Designing a nanobody against the spore protease YyaC

The target is the spore protease YyaC from Bacillota: MEIKNYTLSAFNNYAADGVAEALSDVIPLGKTPMFICIGSDLVLGDSLGPLVGTLLKKRSVSAYVYGTLNLPITAKEVEYAKTYLKQMHPSSVAVAIDAAVGSDDDVGLIKVVSRGLKPGLGVDKNLGLIGDVSIIGVVAAKSVKNYNLYNLTRLNLIYKMAEKIADGIQTFITDRFECDKVKTNA

The starting binder is a nanobody of 125 residues: QVQLVESGGGSVQAGGSLRLSCAASGSTSSIYLVGWFRQAPGKEREGVAALGIFLPNTYYADSVKGRFTVSLDNAKNTVYLQMNSLKPEDTALYYCAAALRYRRRRLEESSYDYWGQGTQVTVSA

The site is mostly helical, taking in target Tyr14, Asp17, Glu21 and Ser24 on one stretch and Asp175 and Arg176 on another, along with strand residues Tyr6 and Leu8. All three of the nanobody's binding loops reach it at the outset. In CDR1, Tyr32 lies against target Tyr14 and Asp17. In CDR2, Phe54 covers target Leu8, Asn12, Tyr14 and Gly18. In CDR3, Tyr102 rests along a helix while Arg101, Arg104 and Arg106 pair with the target's acidic side chains.

Every structure and outcome here is computed, with no experimental confirmation. Numbering runs sequentially along each chain and follows no antibody scheme, and residues belong to the binder unless assigned to the target. Each design is built on, and compared with, the best so far, called the incumbent.

1. Would dropping L100Y from the panel mean missing a better binder? Prediction: No, binding declines. Leu100 in CDR3 only grazes target Tyr14, and with tyrosine there the binder cannot be placed reliably. The larger ring may not fit, but there are no dependable new contacts to confirm that.

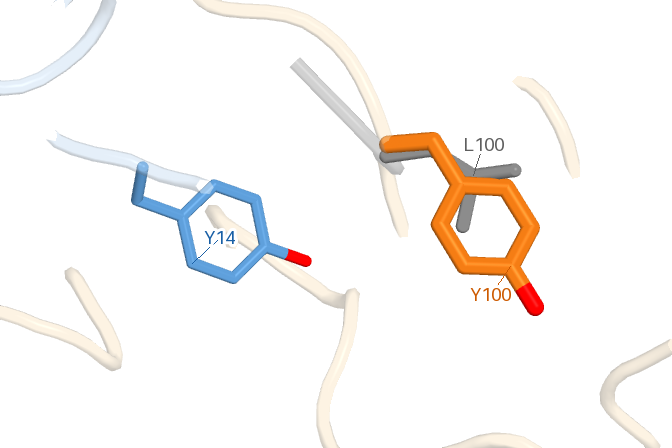
L100Y near target Tyr14, laid onto the earlier pose, with the old side chain gray, the new one orange and the target blue. Dashes in these pictures mark polar contacts in a single prediction; the text follows the consensus of the predictions, so the two can differ.

2. Should I expect I31F to leave binding intact, or alter it? Prediction: It alters it for the better, and this design becomes the incumbent. Ile31 in CDR1 makes a backbone hydrogen bond to target Tyr14, whereas Phe31 only brushes that residue. Next door, Tyr32 gains packing against target Glu21, so the benefit may come indirectly, from how the loop settles.

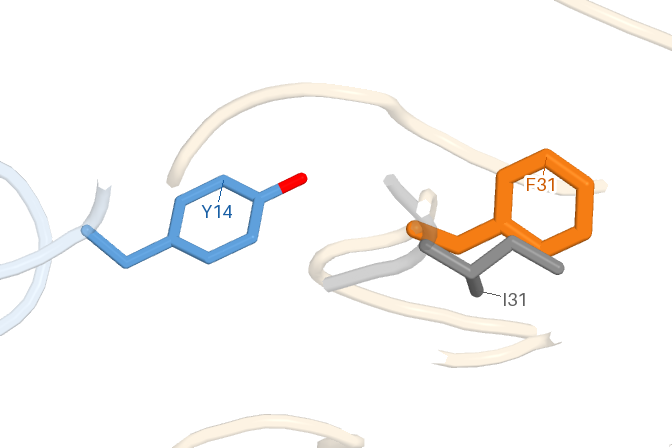
I31F beside target Tyr14.

3. Does Y32L/F54T improve recognition of the target? Prediction: No, recognition worsens greatly, and no trustworthy binding arrangement emerges. The incumbent's Tyr32 and Phe54 both press on target Tyr14, and between them they also cover target Leu8, Asn12, Asp17, Gly18 and Glu21. Smaller side chains probably cannot replace two broad rings, though the loss cannot be divided between the changes.

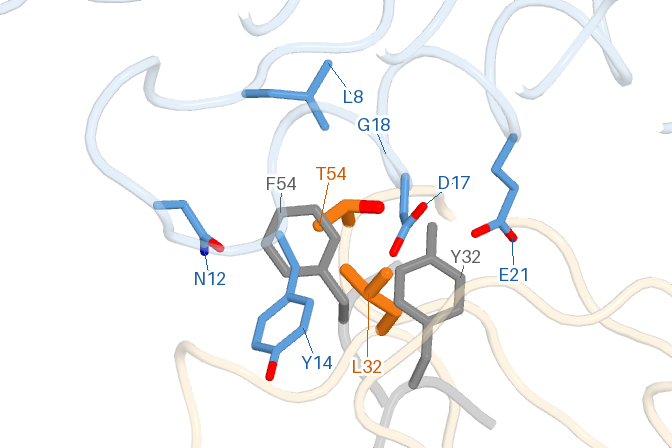
Y32L/F54T among target Leu8, Asn12, Tyr14, Asp17, Gly18 and Glu21.

4. If I skip F31I/R105Y, do I miss a better binder? Prediction: No, binding falls sharply, and the binder's placement becomes uncertain. This design undoes the helpful change at position 31 and removes the charge that lets Arg105 in CDR3 form a salt bridge with target Asp180. Both may contribute.

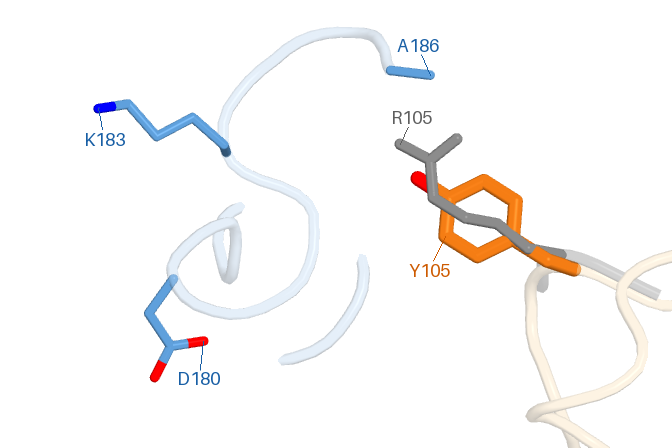
R105Y with target Asp180, Lys183 and Ala186.

5. Will binding hold steady with F31V/R105G, or shift? Prediction: It shifts for the worse. Val31 touches target Tyr14 as lightly as Phe31 does, but Gly105 gives up the salt bridge to target Asp180. Arg104 also loses its bridge to target Asp175, while Tyr102 gains contact with target Thr171. Lost charge pairs and a more flexible loop are plausible causes, although the missing ring at position 31 may matter too.

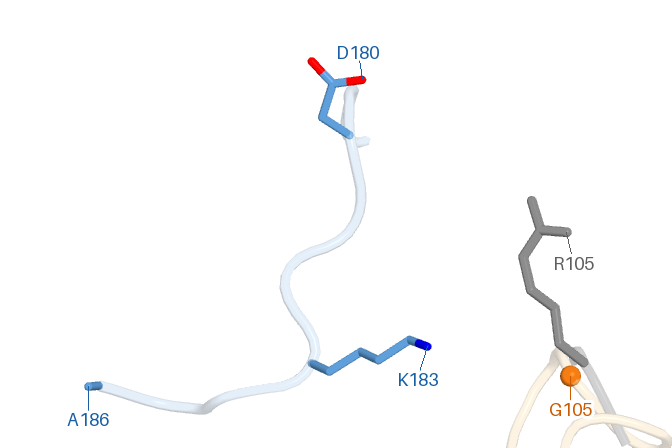
R105G with target Asp180, Lys183 and Ala186.

6. Does R104Q confer better recognition? Prediction: No, recognition worsens. Arg104 forms a salt bridge with target Asp175 but sits close to the like charge of target Arg176. Gln104 relieves that repulsion and hydrogen-bonds to target Ser24 and Arg176. These gains apparently fail to repay the lost bridge and the loss of Leu100's backbone hydrogen bond to target Tyr14.

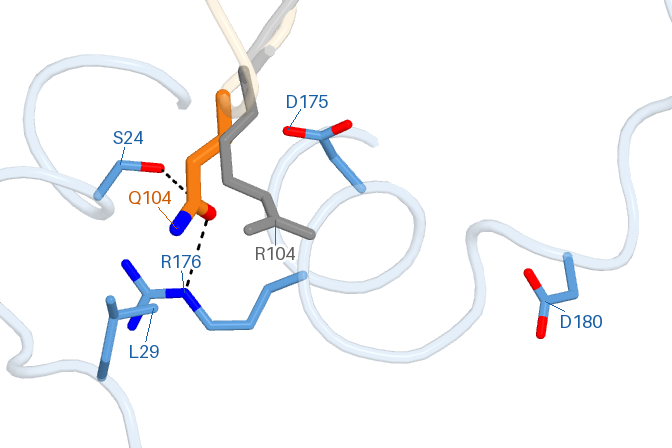
R104Q among target Ser24, Leu29, Asp175, Arg176 and Asp180.

7. Would leaving out S30T/S111E cost me a better binder? Prediction: No, binding weakens. Thr30 in CDR1 keeps serine's backbone hydrogen bond to target Tyr14, and position 111 in CDR3 has no lasting target contact before or after. Elsewhere, Tyr102 loses its backbone bond to target Asp17, and Arg104 no longer sits close to the charge of target Arg176. The changed residues' own contacts do not explain the decline.

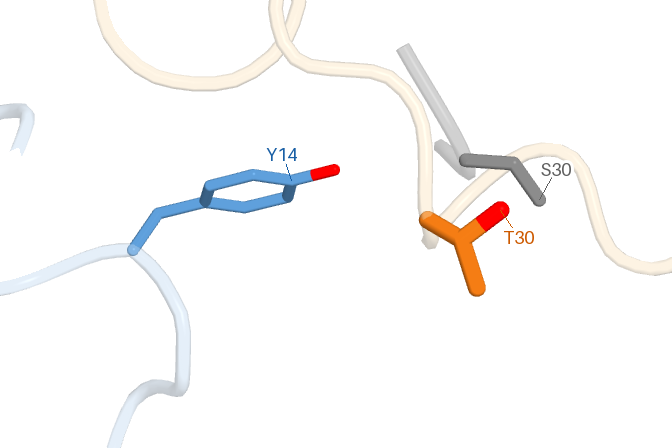
S30T beside target Tyr14.

8. Should I expect Y102F/R104E to preserve binding, or alter it? Prediction: Binding improves, and both changes join I31F in the incumbent. Phe102 gives up tyrosine's hydrogen bond to target Ser24 but adds packing against target Ser24 and Thr171. Glu104 switches partners, forming a salt bridge with target Arg176 while lying near the like charge of target Asp175. Leu100 loses its backbone bond to target Tyr14. Broader packing or the new charge pair could be responsible, and this design does not separate them.

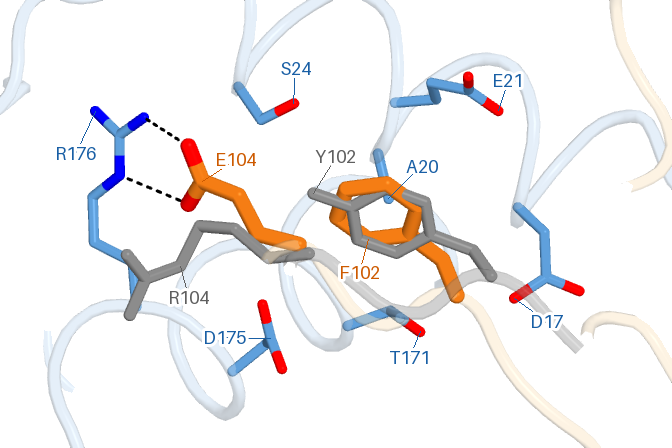
Y102F/R104E with target Asp17, Ala20, Glu21, Ser24, Thr171, Asp175 and Arg176.

9. Does Y32F improve recognition of YyaC? Prediction: No, recognition worsens. Tyr32 hydrogen-bonds to target Glu21. Phe32 cannot, although it lies against target Tyr14, Asp17, Gly18 and Glu21. Arg106 also trades its salt bridge with target Glu21 for a hydrogen bond to target Ser24. The hydroxyl seems to support a polar network around the glutamate that extra packing does not replace.

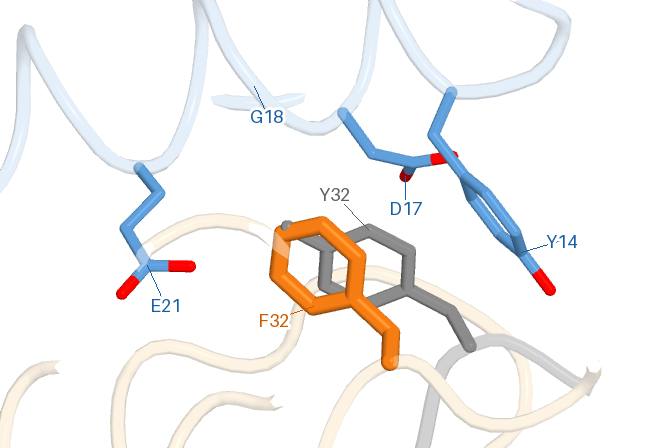
Y32F among target Tyr14, Asp17, Gly18 and Glu21.

10. Would dropping F102N mean missing a better binder? Prediction: No, binding declines steeply, leaving no dependable pose. Phe102 spreads across target Asp17, Ala20, Glu21, Ser24 and Thr171. Small, polar asparagine probably cannot cover that surface, and burying its amide is costly without suitable hydrogen-bond partners.

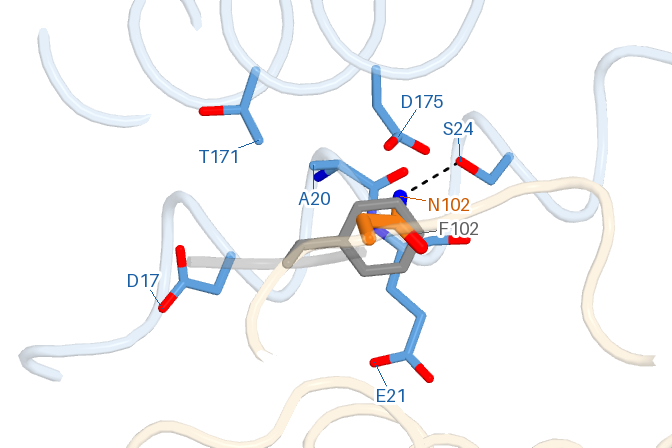
F102N with target Asp17, Ala20, Glu21, Ser24, Thr171 and Asp175.

11. Does F102I/Y112R leave binding as it is, or move it? Prediction: Binding becomes far worse, and the complex cannot be modelled with confidence. Isoleucine keeps position 102 hydrophobic but replaces a flat ring with a branched chain, which may sit poorly on the helix. Tyr112 in CDR3 makes no consistent target contact, yet its replacement could share the blame.

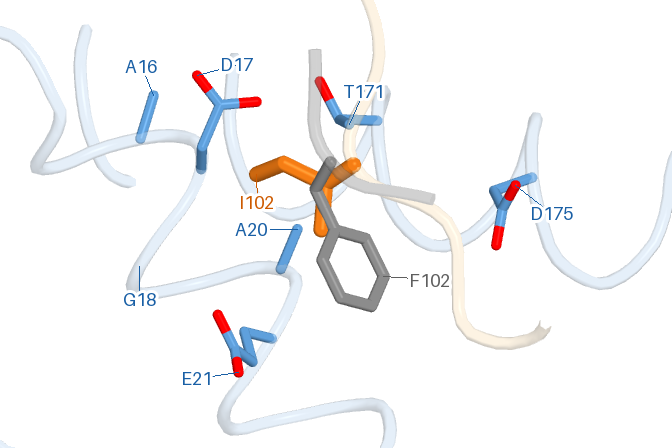
F102I laid onto the earlier pose, near target Asp17, Ala20, Glu21 and Thr171.

12. Does S110N/Y112L confer better recognition? Prediction: No, recognition is much poorer, with no reliable placement of the binder. Neither Ser110 nor Tyr112 steadily touches the target in the incumbent, so contacts offer no explanation. One or both may help hold CDR3 in shape.

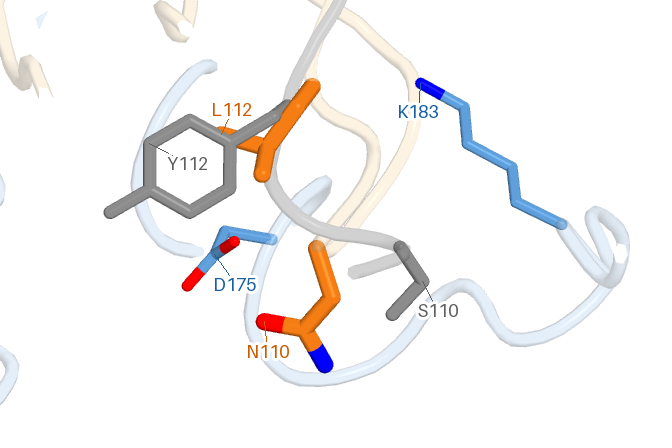
S110N/Y112L laid onto the earlier pose, with target Asp175 and Lys183.

13. If I pass over I53N/Y112F, do I lose a better binder? Prediction: No, binding declines. Ile53 in CDR2 leans on target Tyr14, and polar Asn53 lets that contact go. Position 112 stays out of steady contact with either ring. Lost hydrophobic packing is a reasonable explanation, but neither change is tested alone.

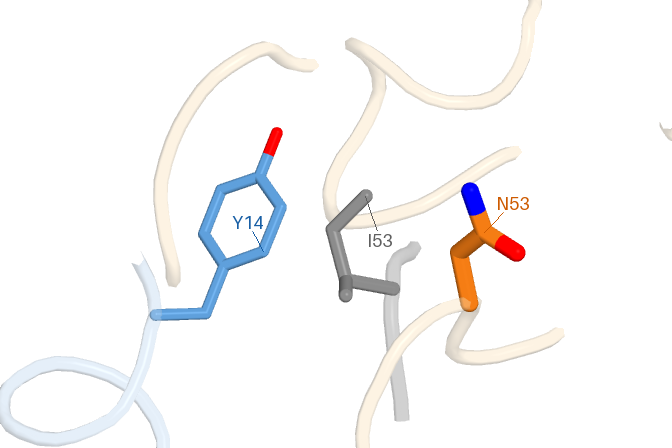
I53N near target Tyr14.

14. Should I expect R103H to leave binding intact, or alter it? Prediction: Binding stays about the same, and the incumbent keeps Arg103. This CDR3 arginine only skims target Asp175, whereas His103 hydrogen-bonds to it, and Phe31 gains a backbone bond to target Tyr14. New hydrogen bonds need not bring a net gain, perhaps because they replace bonds to water.

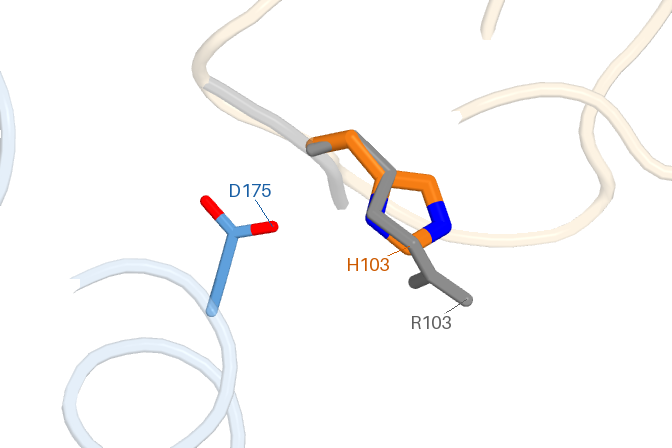
R103H beside target Asp175.

15. Does I53L/R101E improve recognition? Prediction: No, recognition deteriorates severely, and no credible pose remains. Arg101 forms salt bridges with target Asp17 and Asp167 and a hydrogen bond with target Thr171. A glutamate facing those acids would probably be repelled. Replacing Ile53 may also disturb packing on target Tyr14, so the charge reversal is not the only suspect.

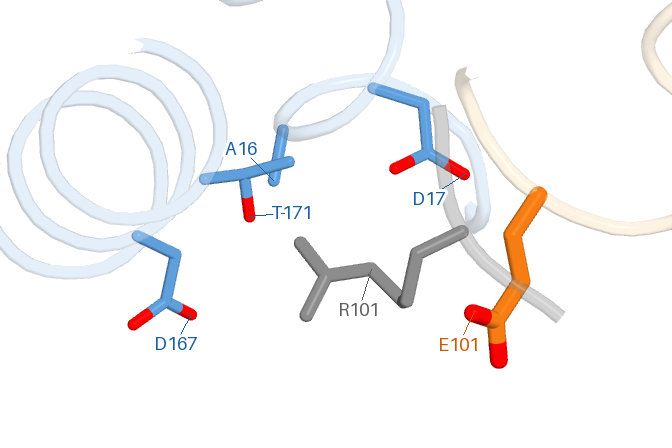
R101E with target Ala16, Asp17, Asp167 and Thr171.

16. Would leaving out L55F cost me a better binder? Prediction: Yes, it binds better and is carried into the incumbent. Leu55 in CDR2 touches the target in the starting design but has no stable contact by this stage. Phe55 reaches target Tyr6, Gly18 and Glu21, and Phe31 gains a backbone hydrogen bond to target Tyr14. The larger ring appears to span the space between the target's strand and helix.

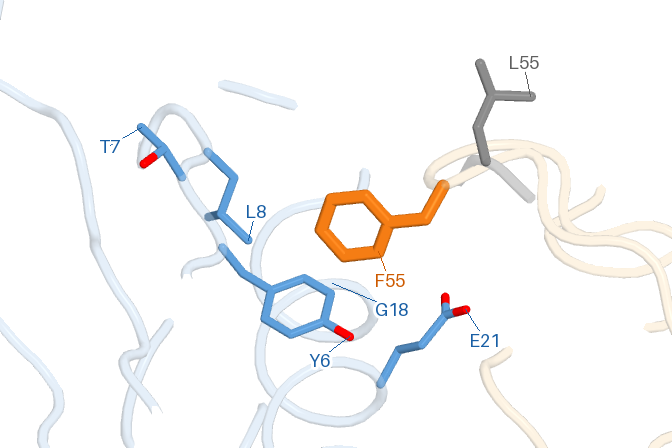
L55F among target Tyr6, Thr7, Leu8, Gly18 and Glu21.

17. Will binding hold steady with E104Q, or shift? Prediction: It shifts for the worse. Gln104 keeps the backbone bond to target Asp175, but the salt bridge to target Arg176 becomes a hydrogen bond, and packing on target Ser24 disappears. Glutamine now trails both arginine and glutamate, suggesting that this position benefits from a salt bridge to either of the target's adjacent charges.

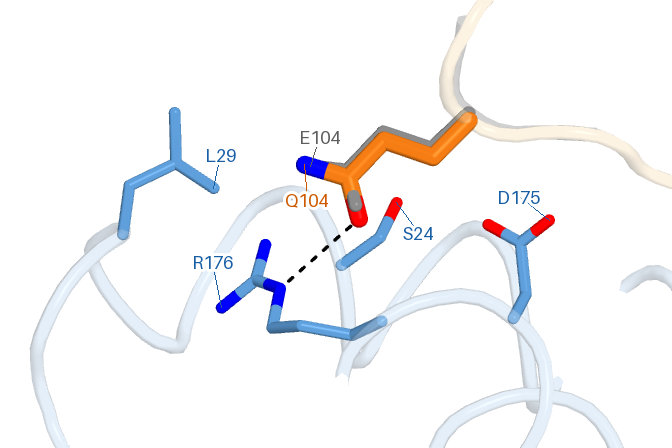
E104Q with target Ser24, Leu29, Asp175 and Arg176.

18. Does F102L confer better recognition of the target? Prediction: No, recognition worsens greatly, and the binder has no convincing placement. Phe102 lies across target Asp17, Ala20, Glu21 and Ser24, and hydrophobicity alone seems unable to replace it. Since tyrosine and phenylalanine both sit here, while leucine and asparagine each fare badly, the likely requirement is an aromatic ring.

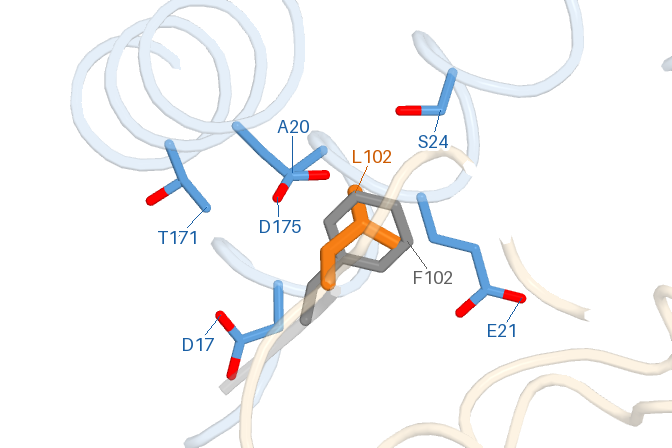
F102L with target Asp17, Ala20, Glu21, Ser24, Thr171 and Asp175.

The best design overall carries I31F/L55F/Y102F/R104E. Its interface is modelled with confidence, and it is predicted to bind far better than the starting nanobody.

Its sequence is: QVQLVESGGGSVQAGGSLRLSCAASGSTSSFYLVGWFRQAPGKEREGVAALGIFFPNTYYADSVKGRFTVSLDNAKNTVYLQMNSLKPEDTALYYCAAALRFRERRLEESSYDYWGQGTQVTVSA

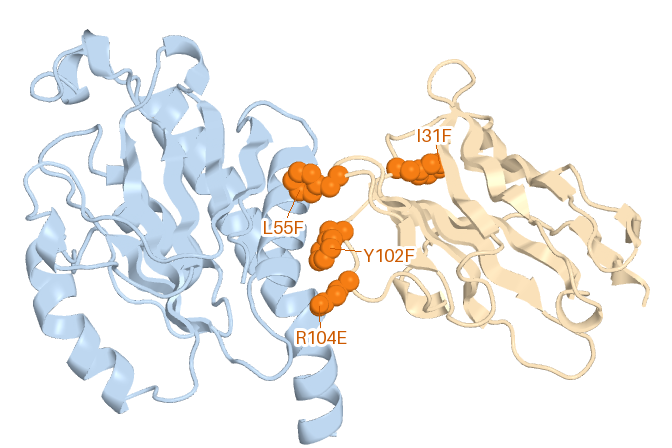
The whole final complex, with the target pale blue, the binder pale orange and the side chains that differ from the start as orange spheres.

What does YyaC want from a binder? The predictions favor aromatic rings spread over the helical surface from target Tyr14 to Ser24 and the neighboring strand. Tyr32, Phe54, Phe55 and Phe102 supply most of that packing, and Phe31 helps, possibly by positioning CDR1. Position 32 does best with its hydroxyl available to target Glu21, whereas position 102 needs its ring but can do without a hydroxyl.

Around the rings, the predictions favor matched charges: Arg101 with target Asp17, Arg106 with target Glu21, and Glu104 with target Arg176. They argue against a nonaromatic side chain at 102, neutral glutamine at 104 and tyrosine at 100. With less certainty, because the evidence comes from paired changes, they also favor keeping Ile53, Phe54 and Arg105, avoiding an acid at 101, and leaving positions 110 to 112 alone, even though that stretch makes no steady contact with the target.